3-Dehydroquinate dehydratase is a bacterial enzyme of the shikimate pathway, where it converts 3-dehydroquinate to 3-dehydroshikimate. The chain used as the target here, which may be one domain of the protein, reads: MKILILNGPNLNLIAQRDKSNYGGKDFNIILEELKKEFQDVIFSYFQSNSEGELIDKIHEASKIYDGLIINPGGYAHTSVAIKDALEICKIPKIEVHLSNLAQREDFRQNLLTASSCDGYISGLKDLGYYLAVIAVKRLNSERSYT

The binder is a minibinder of 82 residues, and the design from which the mutants descend reads: GDDDDDVDERFRFRLLERAPDFSEGGRYRLVVEADDDDDDDDDLRRRVRRVRRRLRSGSLRLPPALREIVREMLDVILRRLD

Predicted structure:
């Protein structure tokens, strides 16, 4: 099973800043831990600050991968373009939020891109990616029996 | 009300009640929300263990498909919290 993980704007800096200042993890470390936990999954990873690059990767994902895990950063609340790309993409899709934001009520009200995903996971930092893999694997298992 | 006691209620699971036809996509929603108050791994571990006990005992009632997913998620969280 092949899963693509897409991280949107600033998610490369937040992990590095946390590592530098507070002992947080670089996403490459999280990715290696995911590979150890889910040895039956082949992971690919892409991060971009560009809406267009994220859209292009979403378009490619349905042709290459069995599932998509996306953390769109701030685009989760604003990007109709990413929402539409996710809606076109027909593989299982789970959105993840790390949720260091103090404005969770506004965050919930403005989950624009999540409306085109099969679900979302928030408030669990890096653990959210583990749960997203479990969700994608389960959605693929159900799809395989159709 | 429900079985919600005086413990933190910021960890919840939600799934659409319809049995999904996964070929139809987009009608099936999984929502997992937790408060990002994660300043204490021991506190999160305690909450997750309690939810798992309630799931195993039947006092937390979930549809069978969601029960399996939630059980796997709880086990992974506990493994990662050491």
């Amino acid at each position: 099973m092949k899963i693509l993980i897409l991280n949107g704007p600033n998610l490369n800096l937040i992990a590095q800043r946390d590592k530098s200042n507070y002992g947080g993890k670089d996403f490459n470390i999280i990715l290696e831990e995911l590979k150890k936990e889910f040895q039956d999954v082949i992971f690919s990873y892409f991060q971009s600050n560009s809406e267009g690059e994220l859209i292009d990767k979403i378009h490619e994902a349905s042709k290459i991968y069995d599932g998509l895990i996306i953390n769109p950063g701030g685009y989760a609340h604003t990007s109709v373009a990413i929402k539409d790309a996710l809606e076109i993409c027909k593989i299982p899709k789970i959105e993840v939020h790390l949720s260091n934001l103090a404005q969770r009520e506004d965050f919930r009200q403005n989950l624009l891109t999540a409306s085109s995903c099969d679900g979302y996971i928030s408030g669990l930092k890096d653990l959210g990616y583990y749960l997203a893999v479990i969700a994608v694997k389960r959605l693929n298992s159900e799809r395989s029996y159709t | 009300g429900d079985d919600d006691d005086d413990v933190d209620e910021r960890f919840r699971f939600r799934l659409l009640e319809r049995a999904p036809d996964f070929s139809e996509g987009g009608r099936y929603r999984l929502v997992v929300e937790a408060d990002d108050d994660d300043d204490d791994d021991d506190d999160l571990r305690r909450r997750v263990r309690r939810v798992r006990r309630r799931l195993r005992s039947g006092s937390l009632r979930l549809p069978p498909a969601l029960r399996e997913i939630v059980r796997e998620m709880l086990d992974v969280i506990l493994r990662r919290l050491d």

The site on the target combines three surfaces. A strand, G119 to S122, offers its backbone for pairing. A helix running from L127 to R143 presents an apolar face (L131, I134, A135, L139) edged with charge (R138, E142, R143). Around these lie the acidic residues E33 and E37 and a set of loops that includes S99, N100, D118 and L124. In the starting design, the binder's second strand pairs with the target strand through the backbones of L30, V32 and A34. Its third helix lies against the target helix, with M73, V76 and I77 on the apolar face, while E72, R79 and R80 form salt bridges with the target's R138, E37 and E33. All effects below, structures and outcomes alike, are what a structure prediction model expects; none is measured, and real binding may differ.

The first mutant carries S23P, R29Q and M73I. In the binder, S23 sits in a loop away from the target, R29 on the second strand only grazes the target's A114, S115 and D118, and M73 on the third helix rests against L131, I134 and A135. The combination is computed to be strongly unfavorable, and the starting design remains the incumbent. The model gives no trustworthy placement for the mutant, so there are no new contacts to read, and the three mutations cannot be told apart.

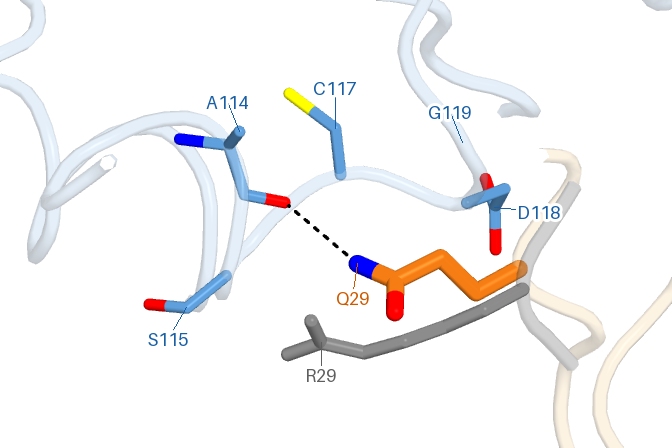
Close-up of R29Q, with the old side chain in gray, the new one in orange and target residues A114, S115, C117, D118 and G119 in blue. Throughout, dashed lines are the polar contacts of just the one model drawn; the text follows the consensus of the predictions, so the two can differ.

The next mutant pairs L44F with M73I. Binder residue L44, on the second helix, has only a marginal contact with the target's L127; M73 is again the methionine on the apolar helix face. This too is computed to be strongly unfavorable, again without a reliable pose, and the incumbent stands. M73I is common to both mutants so far, which makes it a suspect: isoleucine is shorter than methionine and may fill this surface less well. Neither mutant isolates it.

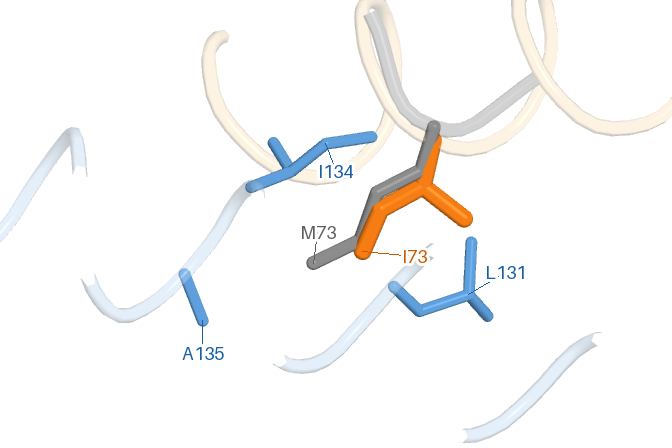
Close-up of M73I beside target residues L131, I134 and A135.

F22P, R29F and V76M come together in the following mutant. F22 lies in a binder loop without steady target contact, R29 is the lightly engaged strand residue, and V76 on the third helix touches the target's Y130 and I134. The mutant is computed to be favorable and becomes the incumbent, carrying all three mutations forward. F29 now lies against A114, C117, D118, G119 and Y120, and M76 reaches E37, F38, Y130, L131 and I134. Larger apolar side chains probably bury more surface at both places, though their shares cannot be separated.

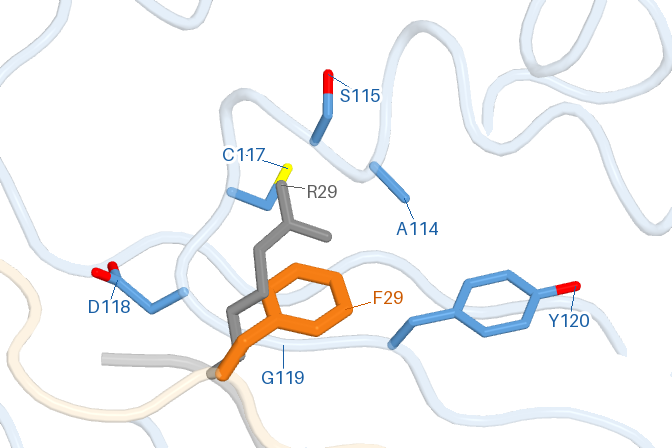
Close-up of R29F with target residues A114, S115, C117, D118, G119 and Y120.

F29A and L44N are then tried on this incumbent. F29 has the broad contact just described, and L44 now rests on the target's L124. The prediction is strongly unfavorable, so the incumbent is kept. A29 only brushes C117, D118 and G119, while N44 loses the target altogether; M73 also gives up its contact with I134. The likely reason is lost apolar contact, since alanine is small and asparagine polar, but the two losses arrive together.

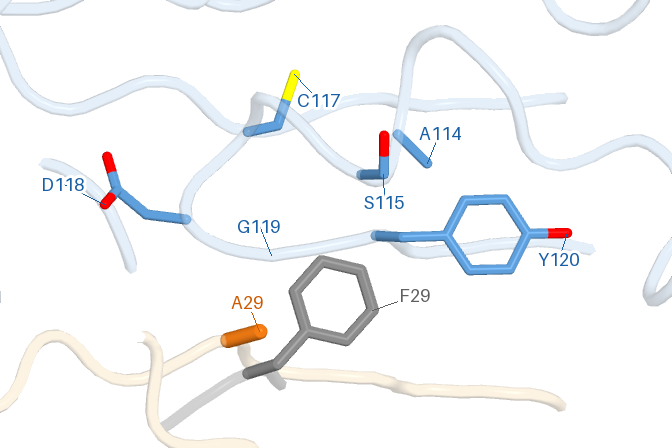
Close-up of F29A with target residues A114, S115, C117, D118, G119 and Y120.

L15V and A65L form the next mutant. L15, on the binder's first strand, has no steady target contact, and A65, near the start of the third helix, barely meets the target's E142. Together they are computed to be favorable, and both enter the incumbent. L65 now covers parts of R138 and E142, and neighboring I69 gains A135 and L139. A longer apolar side chain at position 65 plausibly extends the helix contact, although any contribution from V15 remains unresolved.

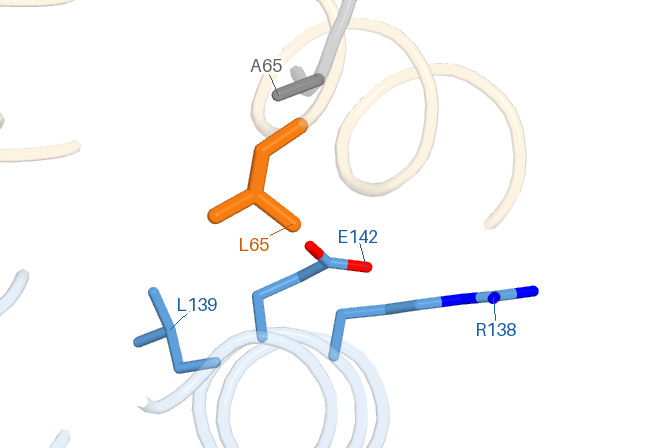
Close-up of A65L with target residues R138, L139 and E142.

L30V and A34D both fall on the paired strand of the binder. The backbone of L30 bonds with that of D118 and Y120 on the target; the backbone of A34 does so with S122, and its small side chain touches L124. This mutant is computed to be unfavorable, and the incumbent holds. The pose shifts, the listed backbone bonds of positions 30, 32 and 34 disappear, and F29 loses C117. Placing a charged aspartate where alanine met a leucine may contribute, but L30V is not excluded.

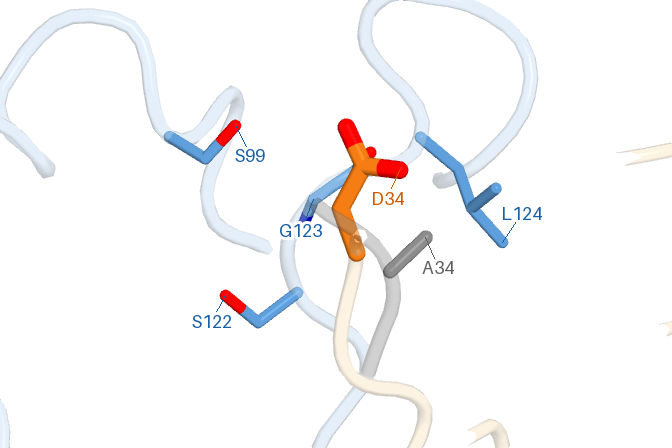
Close-up of A34D with target residues S99, S122, G123 and L124.

D43V, R80L and D82S make up another mutant. D43 and D82 have no steady target contact, whereas R80 on the third helix forms a salt bridge with the target's E33, hydrogen-bonds to Y130, packs against L127 and Y130, and sits near the like-charged K25. The change is computed to be neither favorable nor unfavorable to any clear degree, and the incumbent is retained. L80 keeps the contact with L127 and Y130 but loses the polar ones. Its preserved apolar contact, together with relief from K25, may balance that loss.

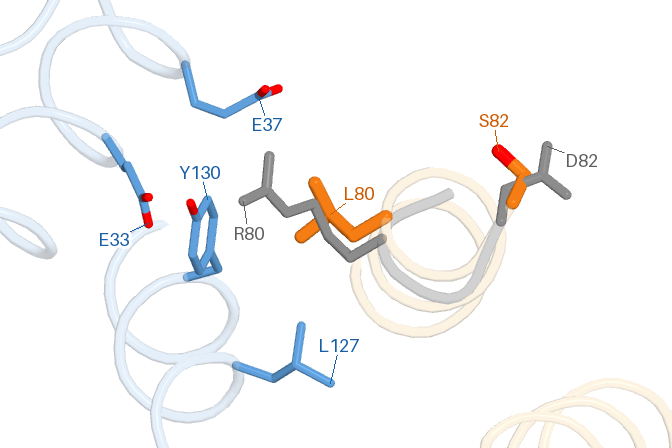
Close-up of R80L and D82S with target residues E33, E37, L127 and Y130.

In L30F+M76S, one mutation enlarges a strand residue and the other shrinks a helix residue. L30 contributes its backbone pairing with D118 and Y120; M76 covers E37, F38, Y130, L131 and I134. The pair is computed to be unfavorable, leaving the incumbent in place. F30 keeps the pairing and adds contacts with I94, D118, G119, I121 and A135, yet S76 barely reaches L131 and I134. The small, polar serine is the likelier cause, though the new phenylalanine could also carry a cost.

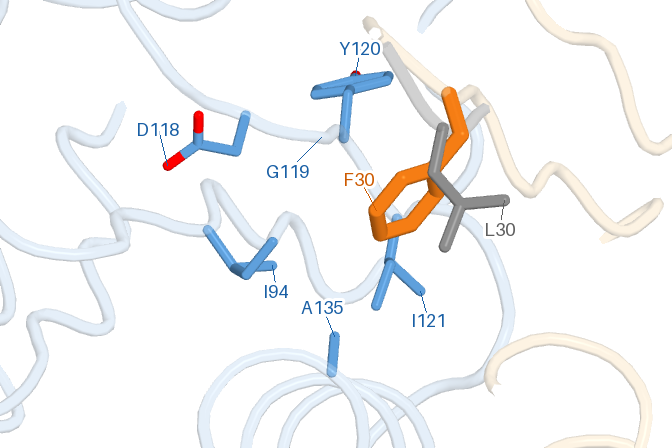
Close-up of L30F with target residues I94, D118, G119, Y120, I121 and A135.

R27N and E72Y each remove a charge from the binder. R27, on the second strand, forms a salt bridge with the target's D118, and E72, on the third helix, does the same with R138 while touching I134. A strongly unfavorable effect is computed for this mutant, and the incumbent survives. Y72 gains a hydrogen bond to E37 and contact with L131, but the pose moves and D36 loses its contacts with S99 and N100. Losing both salt bridges probably matters, in proportions that remain unknown.

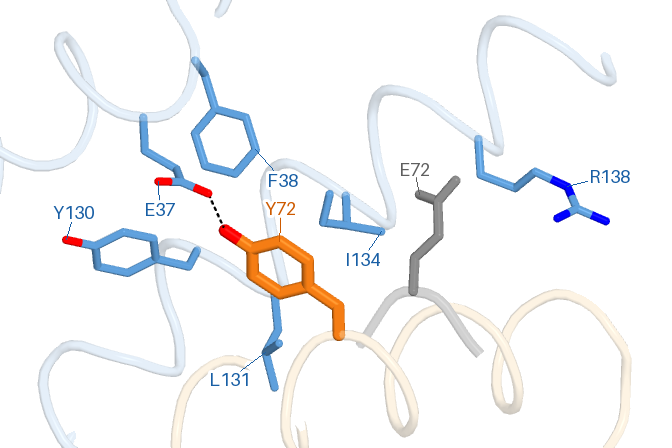
Close-up of E72Y with target residues E37, F38, Y130, L131, I134 and R138.

F13V and E17Q lie on the binder's first strand, and neither original residue has steady contact with the target. The mutant is nonetheless computed to be favorable, and both mutations join the incumbent. V13 and Q17 do not touch the target either; the only listed difference is that R80 no longer sits close to K25. The contacts do not explain the gain.

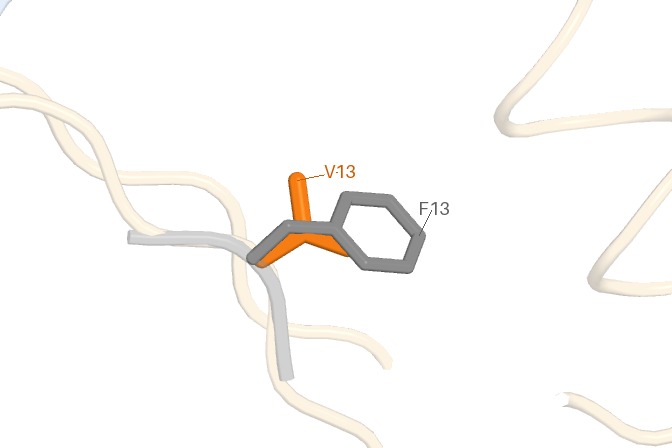
Close-up of F13V, where no target residue is close enough to be drawn.

R53A on the second helix and S59R in a loop also concern binder positions away from the target. Their combined effect is computed to be neutral, and the incumbent is unchanged. Neither new side chain reaches the target, and the one recorded loss is D36's contact with G123. Changing charge at these distant positions appears to matter little.

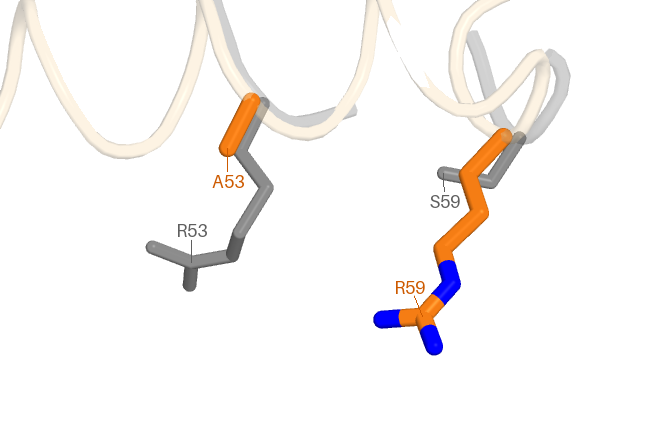
Close-up of R53A and S59R, where no target residue is close enough to be drawn.

S23A is next combined with R80L. S23 is the loop residue without target contact, and R80 in the current incumbent packs on L127 and Y130 and hydrogen-bonds to Y130. Once more the mutant is computed to be about neutral, so neither mutation is kept. A23 stays clear of the target, while L80 retains both packing partners without the hydrogen bond. The shared apolar contact offers a plausible reason for the small effect.

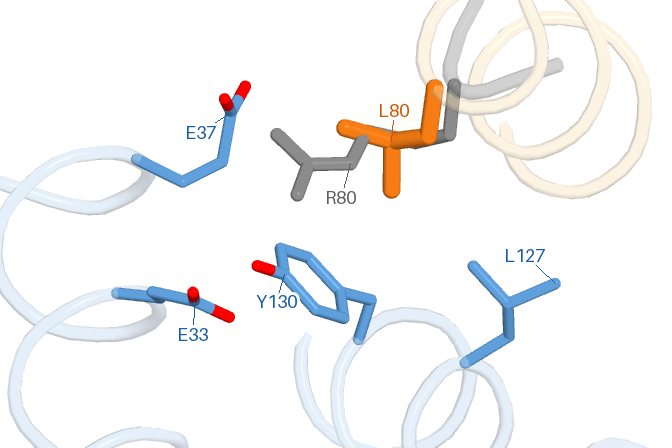
Close-up of R80L with target residues E33, E37, L127 and Y130.

L65M and I77N both alter the third helix. L65 covers R138 and E142, and I77 packs against L131. The mutant is computed to be strongly unfavorable, and the incumbent stays. No dependable pose remains to be inspected. Polar asparagine in place of isoleucine beside a leucine is the more obvious liability, but L65M is not tested separately.

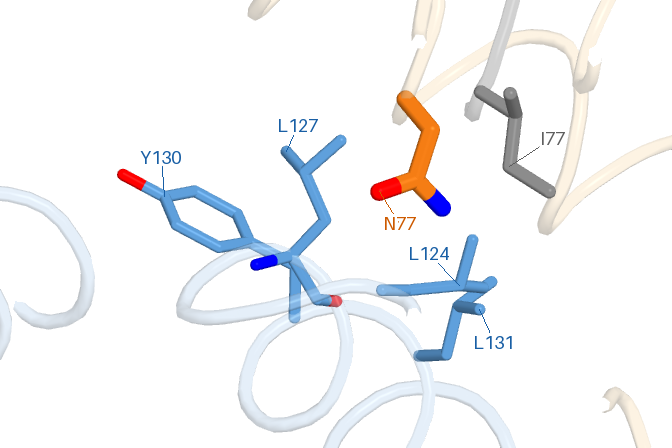
Close-up of I77N with target residues L124, L127, Y130 and L131.

F29N and L30K strike neighboring positions on the paired strand: F29, with its wide contact from A114 to Y120, and L30, whose backbone pairs with D118 and Y120. Here too the computed effect is strongly unfavorable, and the incumbent persists. The model again settles on no reliable pose. Two polar side chains replace two apolar ones, which probably weakens this part of the interface, without showing which substitution costs more.

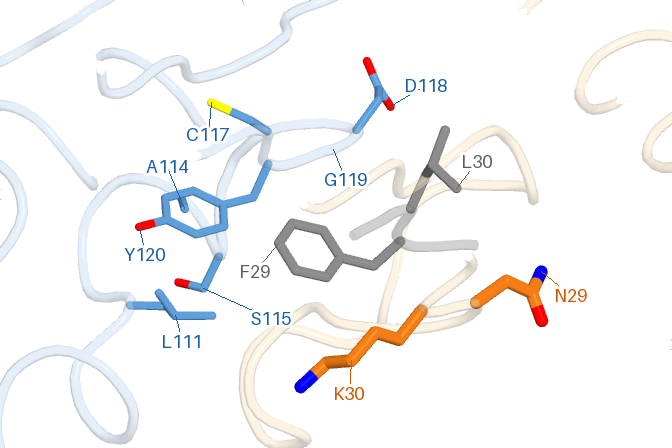
Close-up of F29N and L30K, laid onto the earlier design's pose, with target residues L111, A114, S115, C117, D118, G119 and Y120.

R18H, D35E and D37E adjust the polar rim. The side chain of R18 hydrogen-bonds to the backbone of S115 and C117, D35 barely meets N100 and G123, and D37 hydrogen-bonds to Q103. The mutant is computed to be roughly neutral, and the incumbent remains. H18 only grazes S115 and E37 of the binder loses the target, but E35 forms a salt bridge with the target's R104, and R80 forms one with the target's E37. These gains may offset the losses.

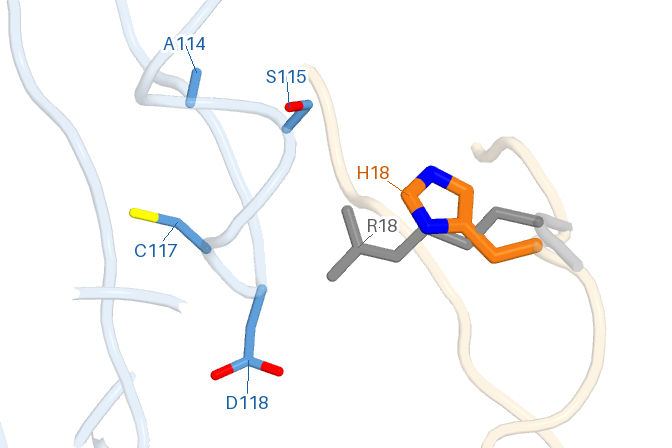
Close-up of R18H with target residues A114, S115, C117 and D118.

R10G, in the binder's first helix and away from the target, accompanies another R80L. R80 has the same role as before, packing on L127 and Y130 with a hydrogen bond to Y130. No clear change is computed, favorable or unfavorable, and the incumbent is retained. G10 makes no contact, and L80 again keeps the packing alone, which is consistent with apolar contact supplying much of what position 80 offers.

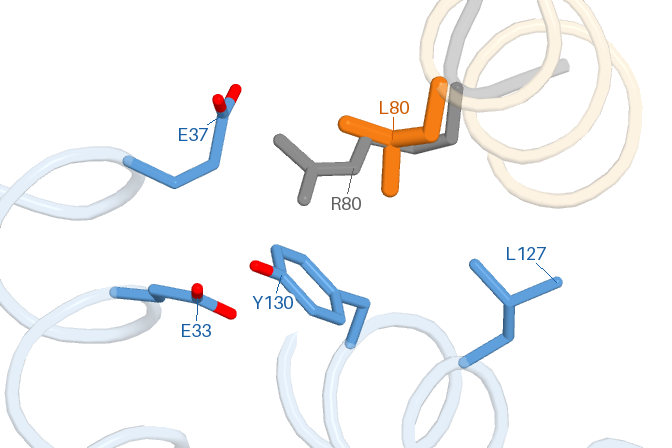
Close-up of R80L, made alongside R10G, with target residues E33, E37, L127 and Y130.

D36E and M73Q are introduced together. D36, in a binder loop, touches S99 and G123 and hydrogen-bonds to the backbone of N100; M73 packs on L131 and A135. Their joint effect is computed to be neutral, and the incumbent stands. E36 has only light contact with S99, R104 and G123, whereas Q73 packs on L131 and I134 and hydrogen-bonds to the backbone of L131. Glutamine, similar in length to methionine, may compensate for the weaker loop contact.

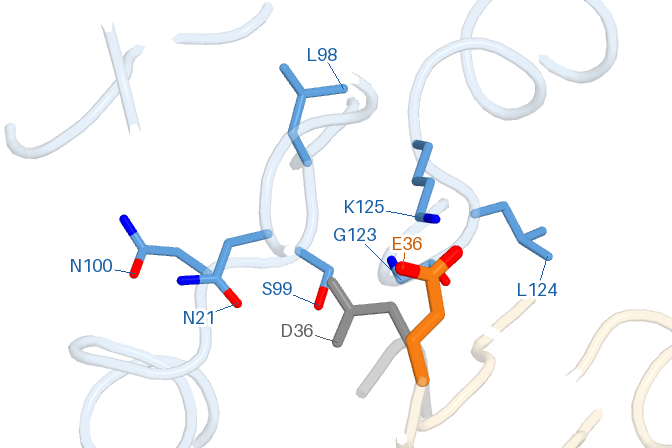
Close-up of D36E with target residues N21, L98, S99, N100, G123, L124 and K125.

R27Y, L30V and R79E are combined in a further mutant. R27 pairs with D118 but lies near the like-charged R143, L30 provides backbone pairing, and R79 forms a salt bridge with the target's E37. The mutant is computed to be unfavorable and is not carried forward. Y27 packs on R143, V30 keeps its backbone bonds, and E79 now faces E37 with the same charge. That repulsion, along with the lost salt bridge to D118, is a likely reason.

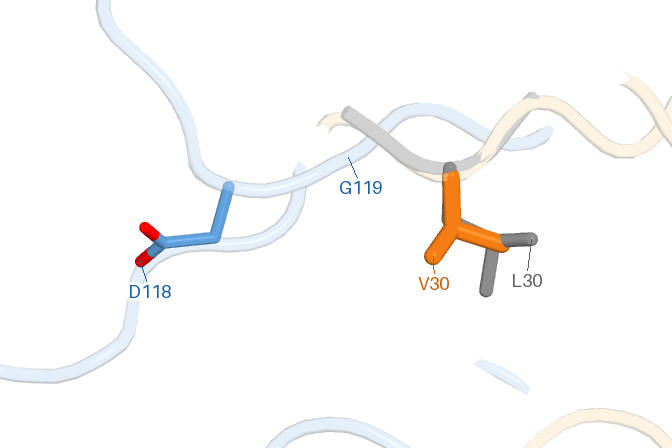
Close-up of L30V with target residues D118 and G119.

The best design overall is therefore the incumbent that carries F22P, R29F, V76M, L15V, A65L, F13V and E17Q, computed to be strongly favorable relative to the start: GDDDDDVDERFRVRVLQRAPDPSEGGRYFLVVEADDDDDDDDDLRRRVRRVRRRLRSGSLRLPPLLREIVREMLDMILRRLD

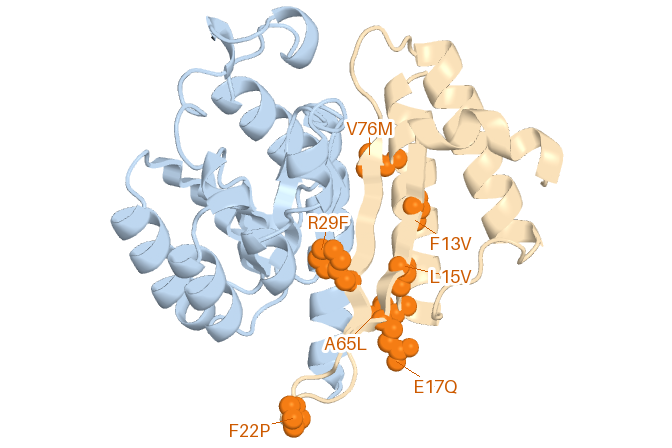
The whole final complex, with the target in pale blue, the binder in pale orange and the side chains that differ from the start as orange spheres.

Taken together, the predictions favor a binder that joins a paired strand to an apolar helix. On the strand, positions 30, 32 and 34 supply backbone pairing to D118, Y120 and S122, and position 29 favors a large aromatic side chain over the region from A114 to Y120. Both mutants that remove F29 fare much worse, though each has a second mutation. Polar or charged replacements at 30 and 34 are best avoided, with the same reservation.

On the helix, positions 65, 69, 73, 76 and 77 carry the contact with the target helix. Leucine at 65 and methionine at 76 appear in favorable combinations, while serine at 76 and asparagine at 77 appear in unfavorable ones. Position 73 seems to accept methionine or glutamine; isoleucine occurs in two strongly unfavorable mutants, never alone. Position 80 tolerates leucine as well as arginine in three combinations, so its apolar contact with L127 and Y130 may suffice.

Charge should complement the target: basic residues at 27 and 79 face D118 and E37, and an acidic one at 72 faces R138. Mutants that lose these pairings are computed to be unfavorable, although always through combined mutations. The rim at 18, 35, 36 and 37 is more forgiving. Positions away from the target are mostly neutral, yet F13V+E17Q shows that they can matter for reasons the contacts do not reveal.